Student: The target is a DUF5678 domain-containing protein from Thermoprotei: MNKKIVAIKNVDEKLYRKFKALAALKGLSLGEAFNQALSLWINMSERVKVIEYLAVEEEAEANRRVYRELEDSLLKNYKDKYIAIAKGKFLGVFESRDEALDAVKRLKPRHAIITKVEPKKPRVIELGMSLFEVVR

The starting design is a 67-residue minibinder: SREFIEVNVTDDDGRTRRLRAYRLSPDRYIVRVDDNTLRRFLLDPDDNTVYMYRVGGRSYFVQPRRR

Predicted structure:
Amino acid sequence: MNKKIVAIKNVDEKLYRKFKALAALKGLSLGEAFNQALSLWINMSERVKVIEYLAVEEEAEANRRVYRELEDSLLKNYKDKYIAIAKGKFLGVFESRDEALDAVKRLKPRHAIITKVEPKKPRVIELGMSLFEVVR
Amino acid sequence: SREFIEVNVTDDDGRTRRLRAYRLSPDRYIVRVDDNTLRRFLLDPDDNTVYMYRVGGRSYFVQPRRR
């Protein structure tokens, strides 16, 4: 285990005095208390990322469900127009991609679908290795 | 090796980059959006659709590329 000496500027003096007092009450050295504080902060930060990721995926699934439900009707009635879906709701039909994008940007959702109403075309899927060699 | 499609990714700066989206499942893809960041996107490779994501304080507009 490697320990380091570090210097940190701009530490709030009243907060630091309380931190030292609490470390003493708990029978911890300042280093031990600081490591506990770092560990807690890192753990909470990782939990926030997981919660955010799940919220984004849930919103994306809701939007995809709306798109699937409307797709045939949109192809029949609004071919070559643009649509946007966000926050689990159909936002409307637009004359341009930029107008649809602007509507989405104003809402600041976690996920949105912006598409031109047209028939799907199958895509050719390719093979590659570099990303997964790095990710494991 | 892993299946991928090409995507255009536009970030907060308005910069658009051509990136590979590696397939995890029929509609889930992973993209390296910078040297230290991987993002997971739900998208349909058969659609000409822009998908907007806001995650990690960043926004991404992801569009599968046509051939």

How does it sit on the target?

Tutor: Every structure and outcome here is computed rather than measured. The binder's fifth strand pairs with a target strand, with backbone hydrogen bonds from binder Val50, Met52 and Arg54 to target Ile114, Ala112 and Arg110. The third and fourth strands meet a target helix around Glu57, while the first strand and the loop around binder Asp46 touch the target's C-terminal stretch.

Student: Is Asn48Asp predicted to bind more strongly, more weakly or about the same?

Tutor: About the same, so it is not kept. The binder's loop residue Asn48 hydrogen-bonds to target Glu118 and, through its backbone, Thr115. Aspartate loses those bonds and puts a negative charge beside Glu118. The pose shifts and binder Arg54 settles against target Lys108, which may compensate.

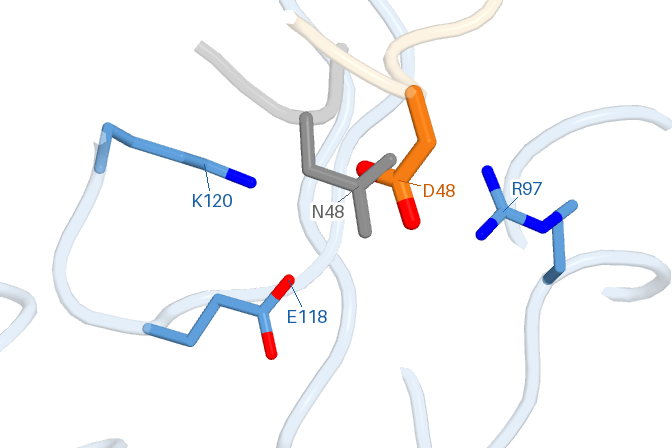
Asn48Asp near target Arg97, Glu118 and Lys120, with the old side chain gray, the new one orange and target residues blue. Each close-up shows one of several predicted models, with close polar atoms joined by dashes; the text goes by what most predictions agree on, which may be fewer bonds.

Student: Can I make Arg54Glu without expecting to lose binding?

Tutor: No, predicted binding drops sharply, and no reliable pose emerges. Binder Arg54 lies against target Arg110 and hydrogen-bonds to the backbone of Lys108 and Pro109. Glutamate might seem suited to this positive loop, but it cannot donate hydrogen bonds to backbone carbonyls, which may explain the loss.

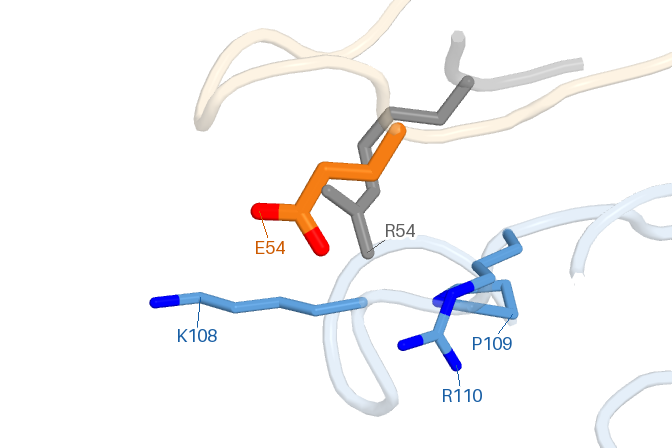
Arg54Glu beside target Lys108, Pro109 and Arg110.

Student: True or false: Phe4Lys, Arg40Val and Tyr53Gly together are predicted to cost binding.

Tutor: True, a great deal, and the binder's placement becomes uncertain. Originally, binder Phe4 rests on target Glu126 through Gly128, binder Arg40 hydrogen-bonds to target Tyr53, and the binder's own Tyr53 touches target Val56 and His111. Glycine could also loosen the pairing strand, but the effects cannot be separated.

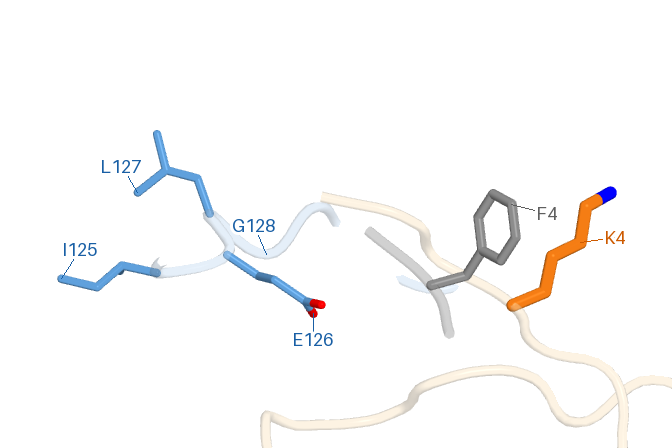
Phe4Lys beside target Ile125, Glu126, Leu127 and Gly128.

Student: Is predicted binding diminished with Phe4Tyr, Leu38Tyr and Asp46Glu?

Tutor: Yes, greatly. The binder's loop residue Asp46 nestles against target Lys120 and Pro122 and bonds to the backbone of Lys121 and Arg123, whereas glutamate only grazes Lys120. Neither new tyrosine holds a lasting contact. The longer acid may fit this loop poorly, though it is not tested alone.

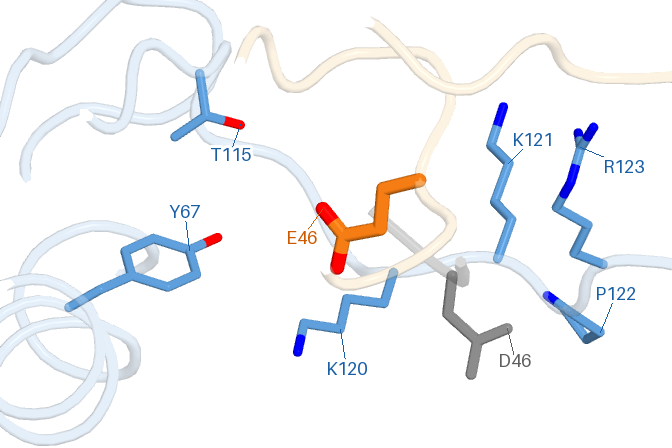
Asp46Glu near target Lys120, Lys121, Pro122 and Arg123.

Student: Where do the predictions put Arg20Asn, Arg54Trp and Gln63Tyr together: stronger, weaker or unchanged?

Tutor: Much weaker, with no dependable model of the complex. Binder Arg20 and Gln63 only brush target Gly128 and Arg97, respectively. That makes Arg54Trp the likeliest suspect, since a rigid indole would struggle to reproduce arginine's hydrogen bonds to the target loop.

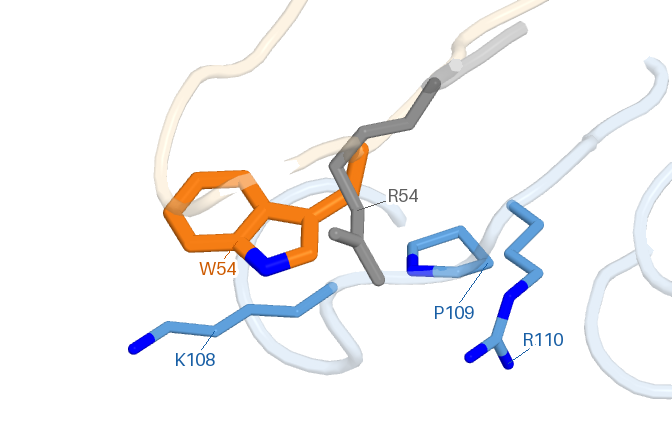
Arg54Trp beside target Lys108, Pro109 and Arg110.

Student: Could I combine Phe4His, Arg54Trp and Gly56Tyr and expect to keep binding?

Tutor: No, computed binding falls steeply and the pose is unresolved. Besides replacing binder Arg54, this variant puts a more polar ring at position 4 and a bulky one at Gly56, whose backbone bonds to target Glu52. That binder loop may need glycine's flexibility, but any of the substitutions could contribute.

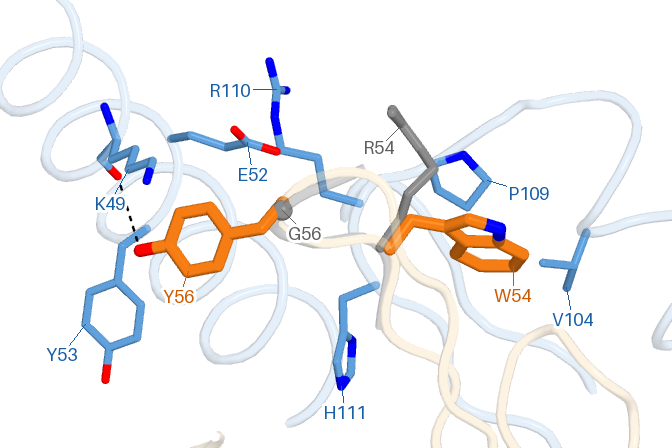
Arg54Trp and Gly56Tyr near target Glu52, Tyr53, Pro109 and Arg110.

Student: True or false: Ile30Met lowers predicted binding.

Tutor: False; predicted binding is retained, and the starting design stays. Ile30, in the binder's third strand, only skims target Leu131, and methionine finds no consistent partner. Exchanging hydrophobic side chains at the fringe seems to matter little.

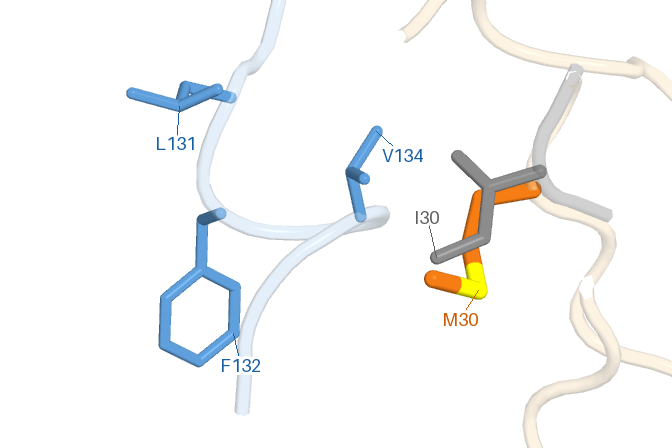
Ile30Met near target Leu131, Phe132 and Val134.

Student: Is modelled binding diminished by Asp27Asn, Arg28Tyr and Arg65Gln together?

Tutor: Yes, severely, and no trustworthy pose remains. Binder Asp27 forms a salt bridge with target Arg64, and binder Arg28 with target Glu57 and Glu61. Neutral replacements cannot keep these charge pairs, a plausible cause. Binder Arg65 bonds to target Arg123 through its backbone, which glutamine could in principle also do.

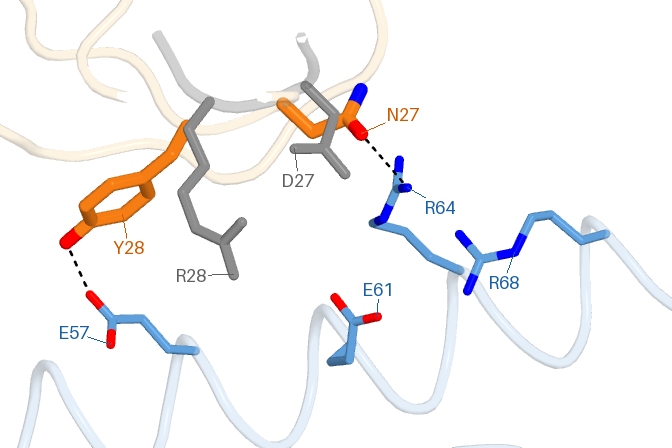
Asp27Asn and Arg28Tyr near target Glu57, Glu61, Arg64 and Arg68.

Student: How would you sort Tyr22Glu with Leu38Tyr and Arg54Ile: predicted gain, loss or no change?

Tutor: A large predicted loss, without a clear placement. Binder Tyr22 leans on target Leu131, which binder Leu38 just reaches, and glutamate would be a poor partner for that leucine. Isoleucine at binder position 54 offers no side-chain hydrogen bonds. The blame may be shared.

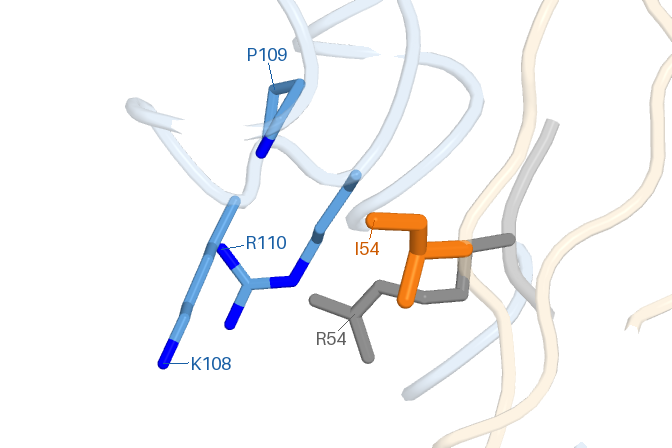
Arg54Ile beside target Lys108, Pro109 and Arg110.

Student: Can I order Arg32Asp, Arg40Gln and Val50Ile together without expecting a loss?

Tutor: Yes, binding is predicted to hold steady, though none is carried forward. Binder Ile50 keeps valine's contacts with target Arg97 and Ile114 and also reaches Leu101. Meanwhile the pose shifts, binder position 40 lets go of target Tyr53, and position 32 loses its faint contacts. Gains and losses may cancel.

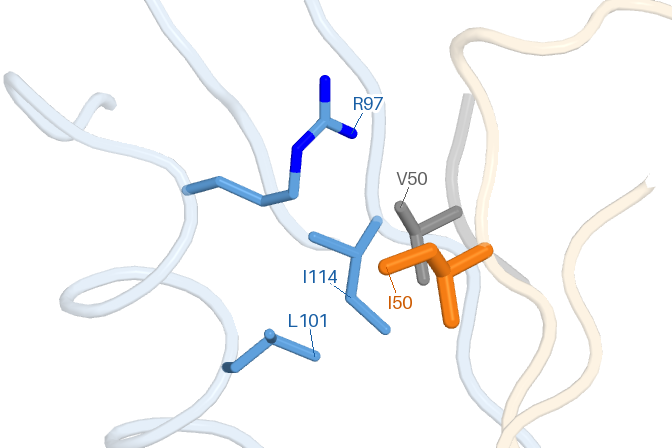
Val50Ile among target Arg97, Leu101 and Ile114.

Student: True or false: Phe4Tyr alone is expected to cost binding.

Tutor: False; predicted binding is about the same, so phenylalanine stays. Tyrosine preserves the contacts with target Glu126 through Gly128 and adds a hydrogen bond to Glu126, to no evident benefit. The earlier loss with Leu38Tyr and Asp46Glu therefore probably comes from those substitutions or from the combination.

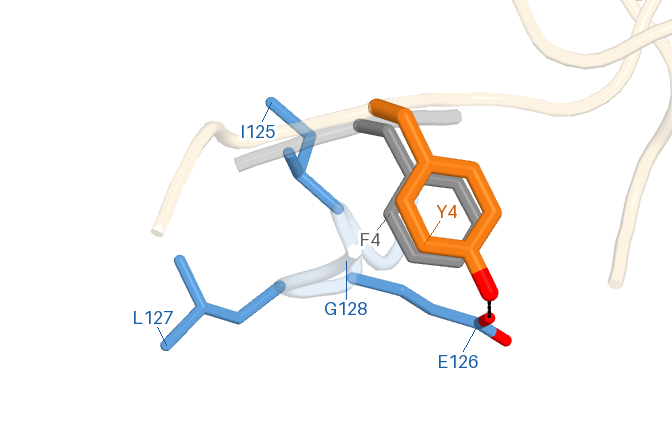
Phe4Tyr beside target Ile125, Glu126, Leu127 and Gly128.

Student: Is predicted binding diminished in the Leu43Val variant?

Tutor: No, it is predicted to be greatly enhanced, and this becomes the best design so far. Neither residue at this fourth-strand position holds a contact with the target, but the pose shifts. Binder Phe41 now meets target Tyr53, binder Asp44 forms a salt bridge with target Arg64, and binder Asn48 bonds to the backbone of target Lys116. Binder Arg2 and Glu3 lose contacts with the target's C-terminal stretch. Valine favors strands and may alter how the sheet sits, but that is an inference.

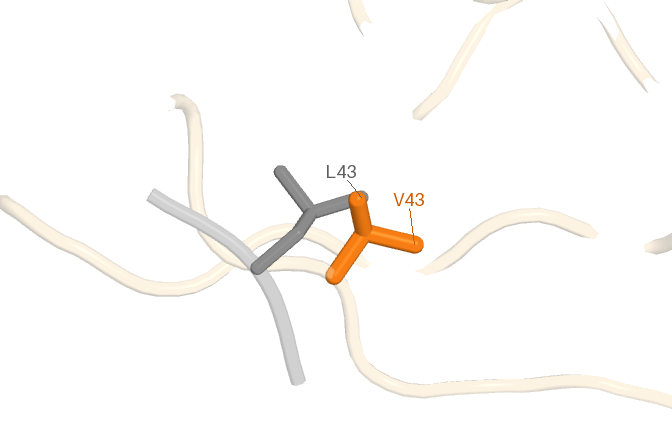
Leu43Val, with the old binder laid onto the new pose and no target residue close enough to draw.

Student: With Val43 in place, is Val31Pro predicted to be stronger, weaker or unchanged?

Tutor: Far weaker. Binder position 31 has no lasting target contact either way, yet the pose moves and binder Leu42 leaves target Glu57. Proline lacks a backbone amide hydrogen, so it may disrupt the third strand and the sheet around it.

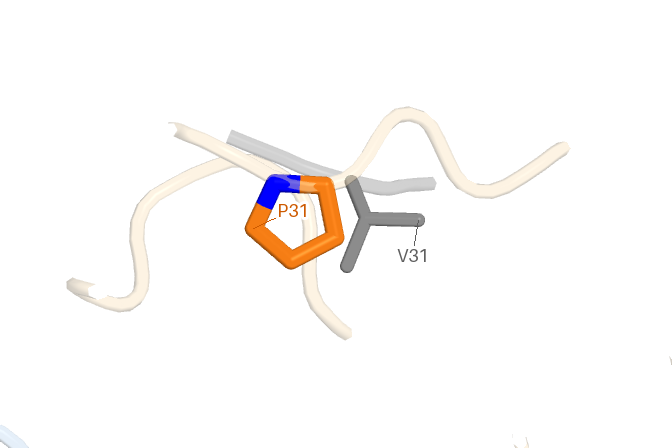
Val31Pro, with no target residue near enough to show.

Student: Could I add Asn48Tyr, Tyr51Pro and Gly56Tyr and expect to keep binding?

Tutor: No, predicted binding plunges, leaving no credible pose. Binder Asn48 hydrogen-bonds to target Thr115, Lys116 and Glu118, binder Tyr51 covers target Ile113, and binder Gly56 bonds to target Glu52. Proline could distort the pairing strand while tyrosines crowd the loops at its ends, though none is isolated here.

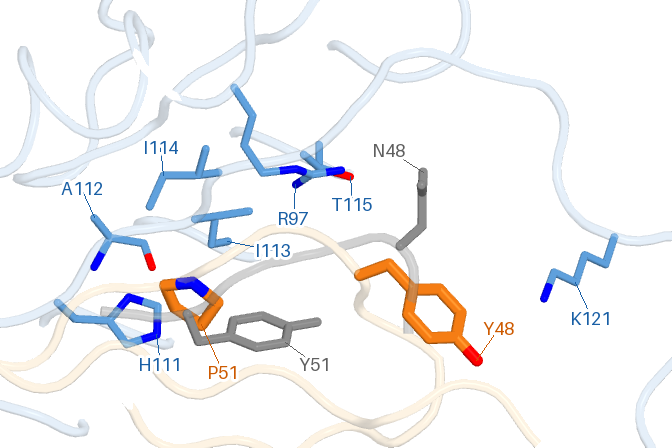
Asn48Tyr and Tyr51Pro laid onto the earlier design's pose, near target His111 through Thr115.

Student: True or false: adding only Val50Ile costs predicted binding.

Tutor: False; it stays about level, and the substitution is not kept. Isoleucine retains the backbone bond to target Ile114 and adds packing against Arg97, Leu101 and Ile114. However, binder Phe41 and Val55 come away from target Tyr53, perhaps offsetting that.

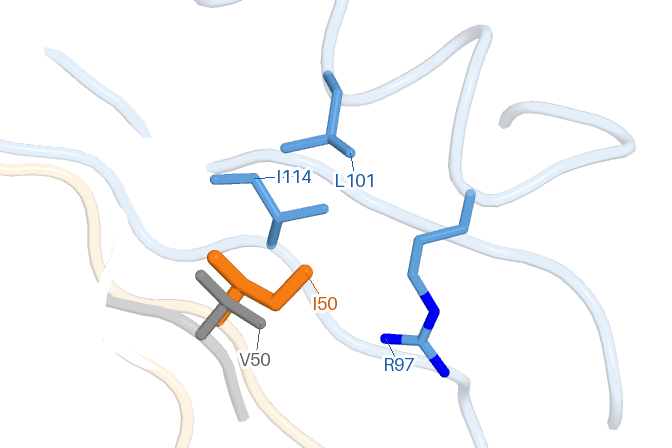
Val50Ile beside target Arg97, Leu101 and Ile114.

Student: Is computed binding diminished by Arg28Lys, Leu42Arg and Asp44Asn together?

Tutor: Yes, greatly, and the pose shifts. The salt bridges from binder Arg28 to target Glu57 and from binder Asp44 to target Arg64 disappear. Binder position 42, formerly against target Glu57, now puts a positive charge near Arg64. Together these suggest a poorer charge match to the helix.

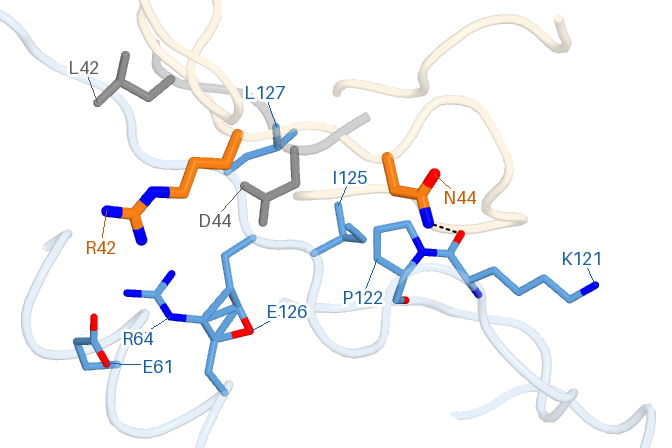
Leu42Arg and Asp44Asn, with the old binder laid onto the new pose, near target Arg64, Lys121, Pro122, Glu126 and Leu127.

Student: Where do Asn36Asp, Arg40Gln and Met52Tyr together fall: stronger, weaker or unchanged?

Tutor: Stronger in the predictions, so all three join Val43 in the best design so far. Binder Tyr52 keeps methionine's contacts with target Val104, Pro109 and Ala112, and its broad ring also reaches Lys108 and His111. Binder position 36 makes no lasting contact and position 40 only grazes target Tyr53, before and after. Tyrosine thus offers the most visible explanation, but no variant isolates it.

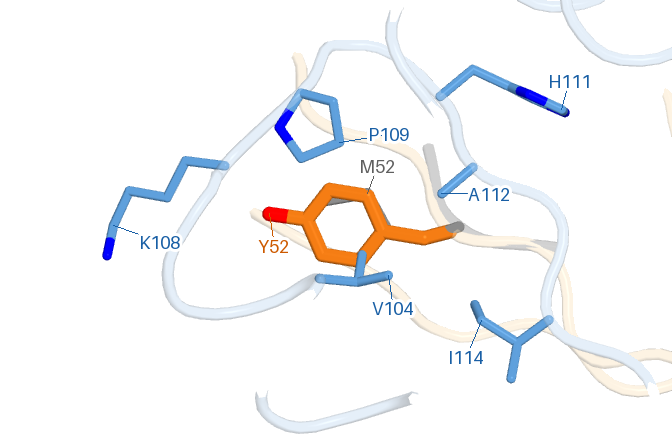
Met52Tyr among target Val104, Lys108, Pro109, His111 and Ala112.

Student: Can I put Val50Ile into this design without expecting to lose binding?

Tutor: Yes, predicted binding holds steady, and valine stays. Binder Val50 now already touches target Leu101 and bonds to the Ile114 backbone. Isoleucine adds contact with target Arg97 while binder Val55 loses target Tyr53, so the extra carbon seems to bring little.

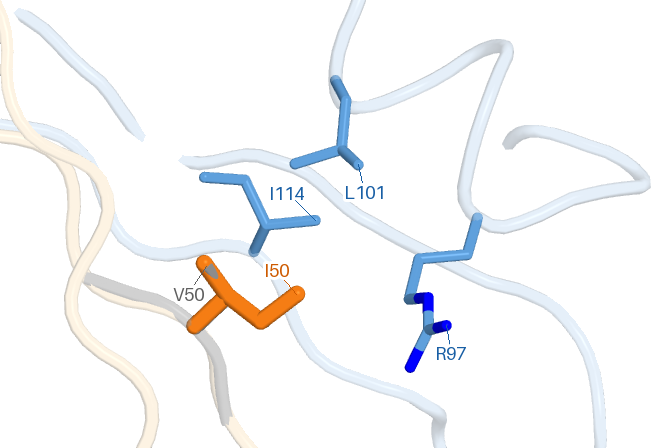
Val50Ile near target Arg97, Leu101 and Ile114.

Student: True or false: Arg32Ser, Leu42Ser and Arg67Gln together cost predicted binding.

Tutor: True, predicted binding falls, and the variant is set aside. Binder positions 32 and 67 have no consistent target contact before or after. Binder Ser42 trades leucine's packing against target Glu57 for hydrogen bonds to Arg64. Those bonds compete with water and may not repay the lost packing, although removing two arginines could also matter.

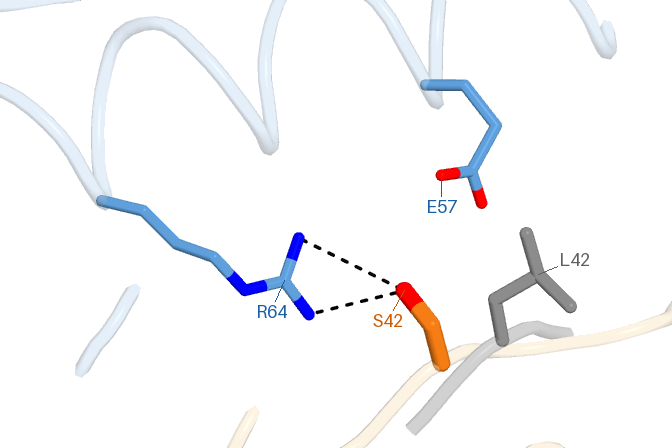
Leu42Ser near target Glu57 and Arg64.

Student: Which design is best overall?

Tutor: The one carrying Asn36Asp, Arg40Gln, Leu43Val and Met52Tyr. Its interface is confidently modelled, and it is predicted to bind far better than the start: SREFIEVNVTDDDGRTRRLRAYRLSPDRYIVRVDDDTLRQFLVDPDDNTVYYYRVGGRSYFVQPRRR

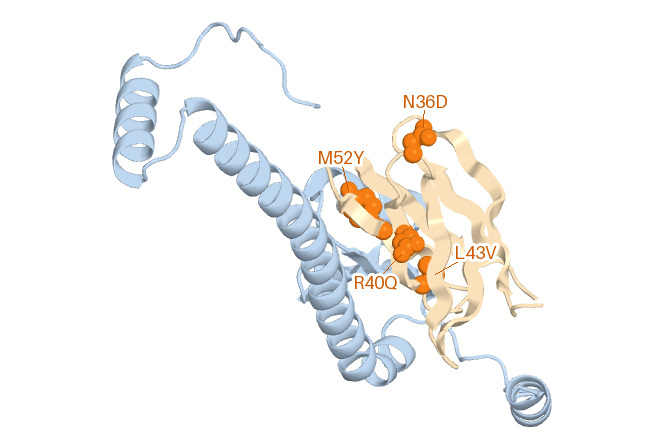
The final complex, with the target pale blue, the binder pale orange and the side chains that differ from the start as orange spheres.

Student: What does this target want from a binder?

Tutor: The predictions favor a binder strand paired along target Arg110 to Thr115. On the binder, that means valine or isoleucine at 50, tyrosines at 51 and 53 against target Ile113 and His111, and a large side chain at 52, possibly best as tyrosine. Arginine is favored at binder position 54, since every variant replacing it fares far worse. Binder Asn48 supplies hydrogen bonds at the strand's entrance, though aspartate is tolerated in the starting design.

Against the target helix, the favored design has aromatic Phe41, hydrophobic Leu42 and acidic Asp44 meeting target Tyr53, Glu57 and Arg64, respectively, with binder Val43 apparently helping indirectly. The predictions argue against proline in the binder's strands and against combinations that remove its salt bridges to that helix. An added contact alone, as with Val50Ile or Phe4Tyr, need not improve predicted binding.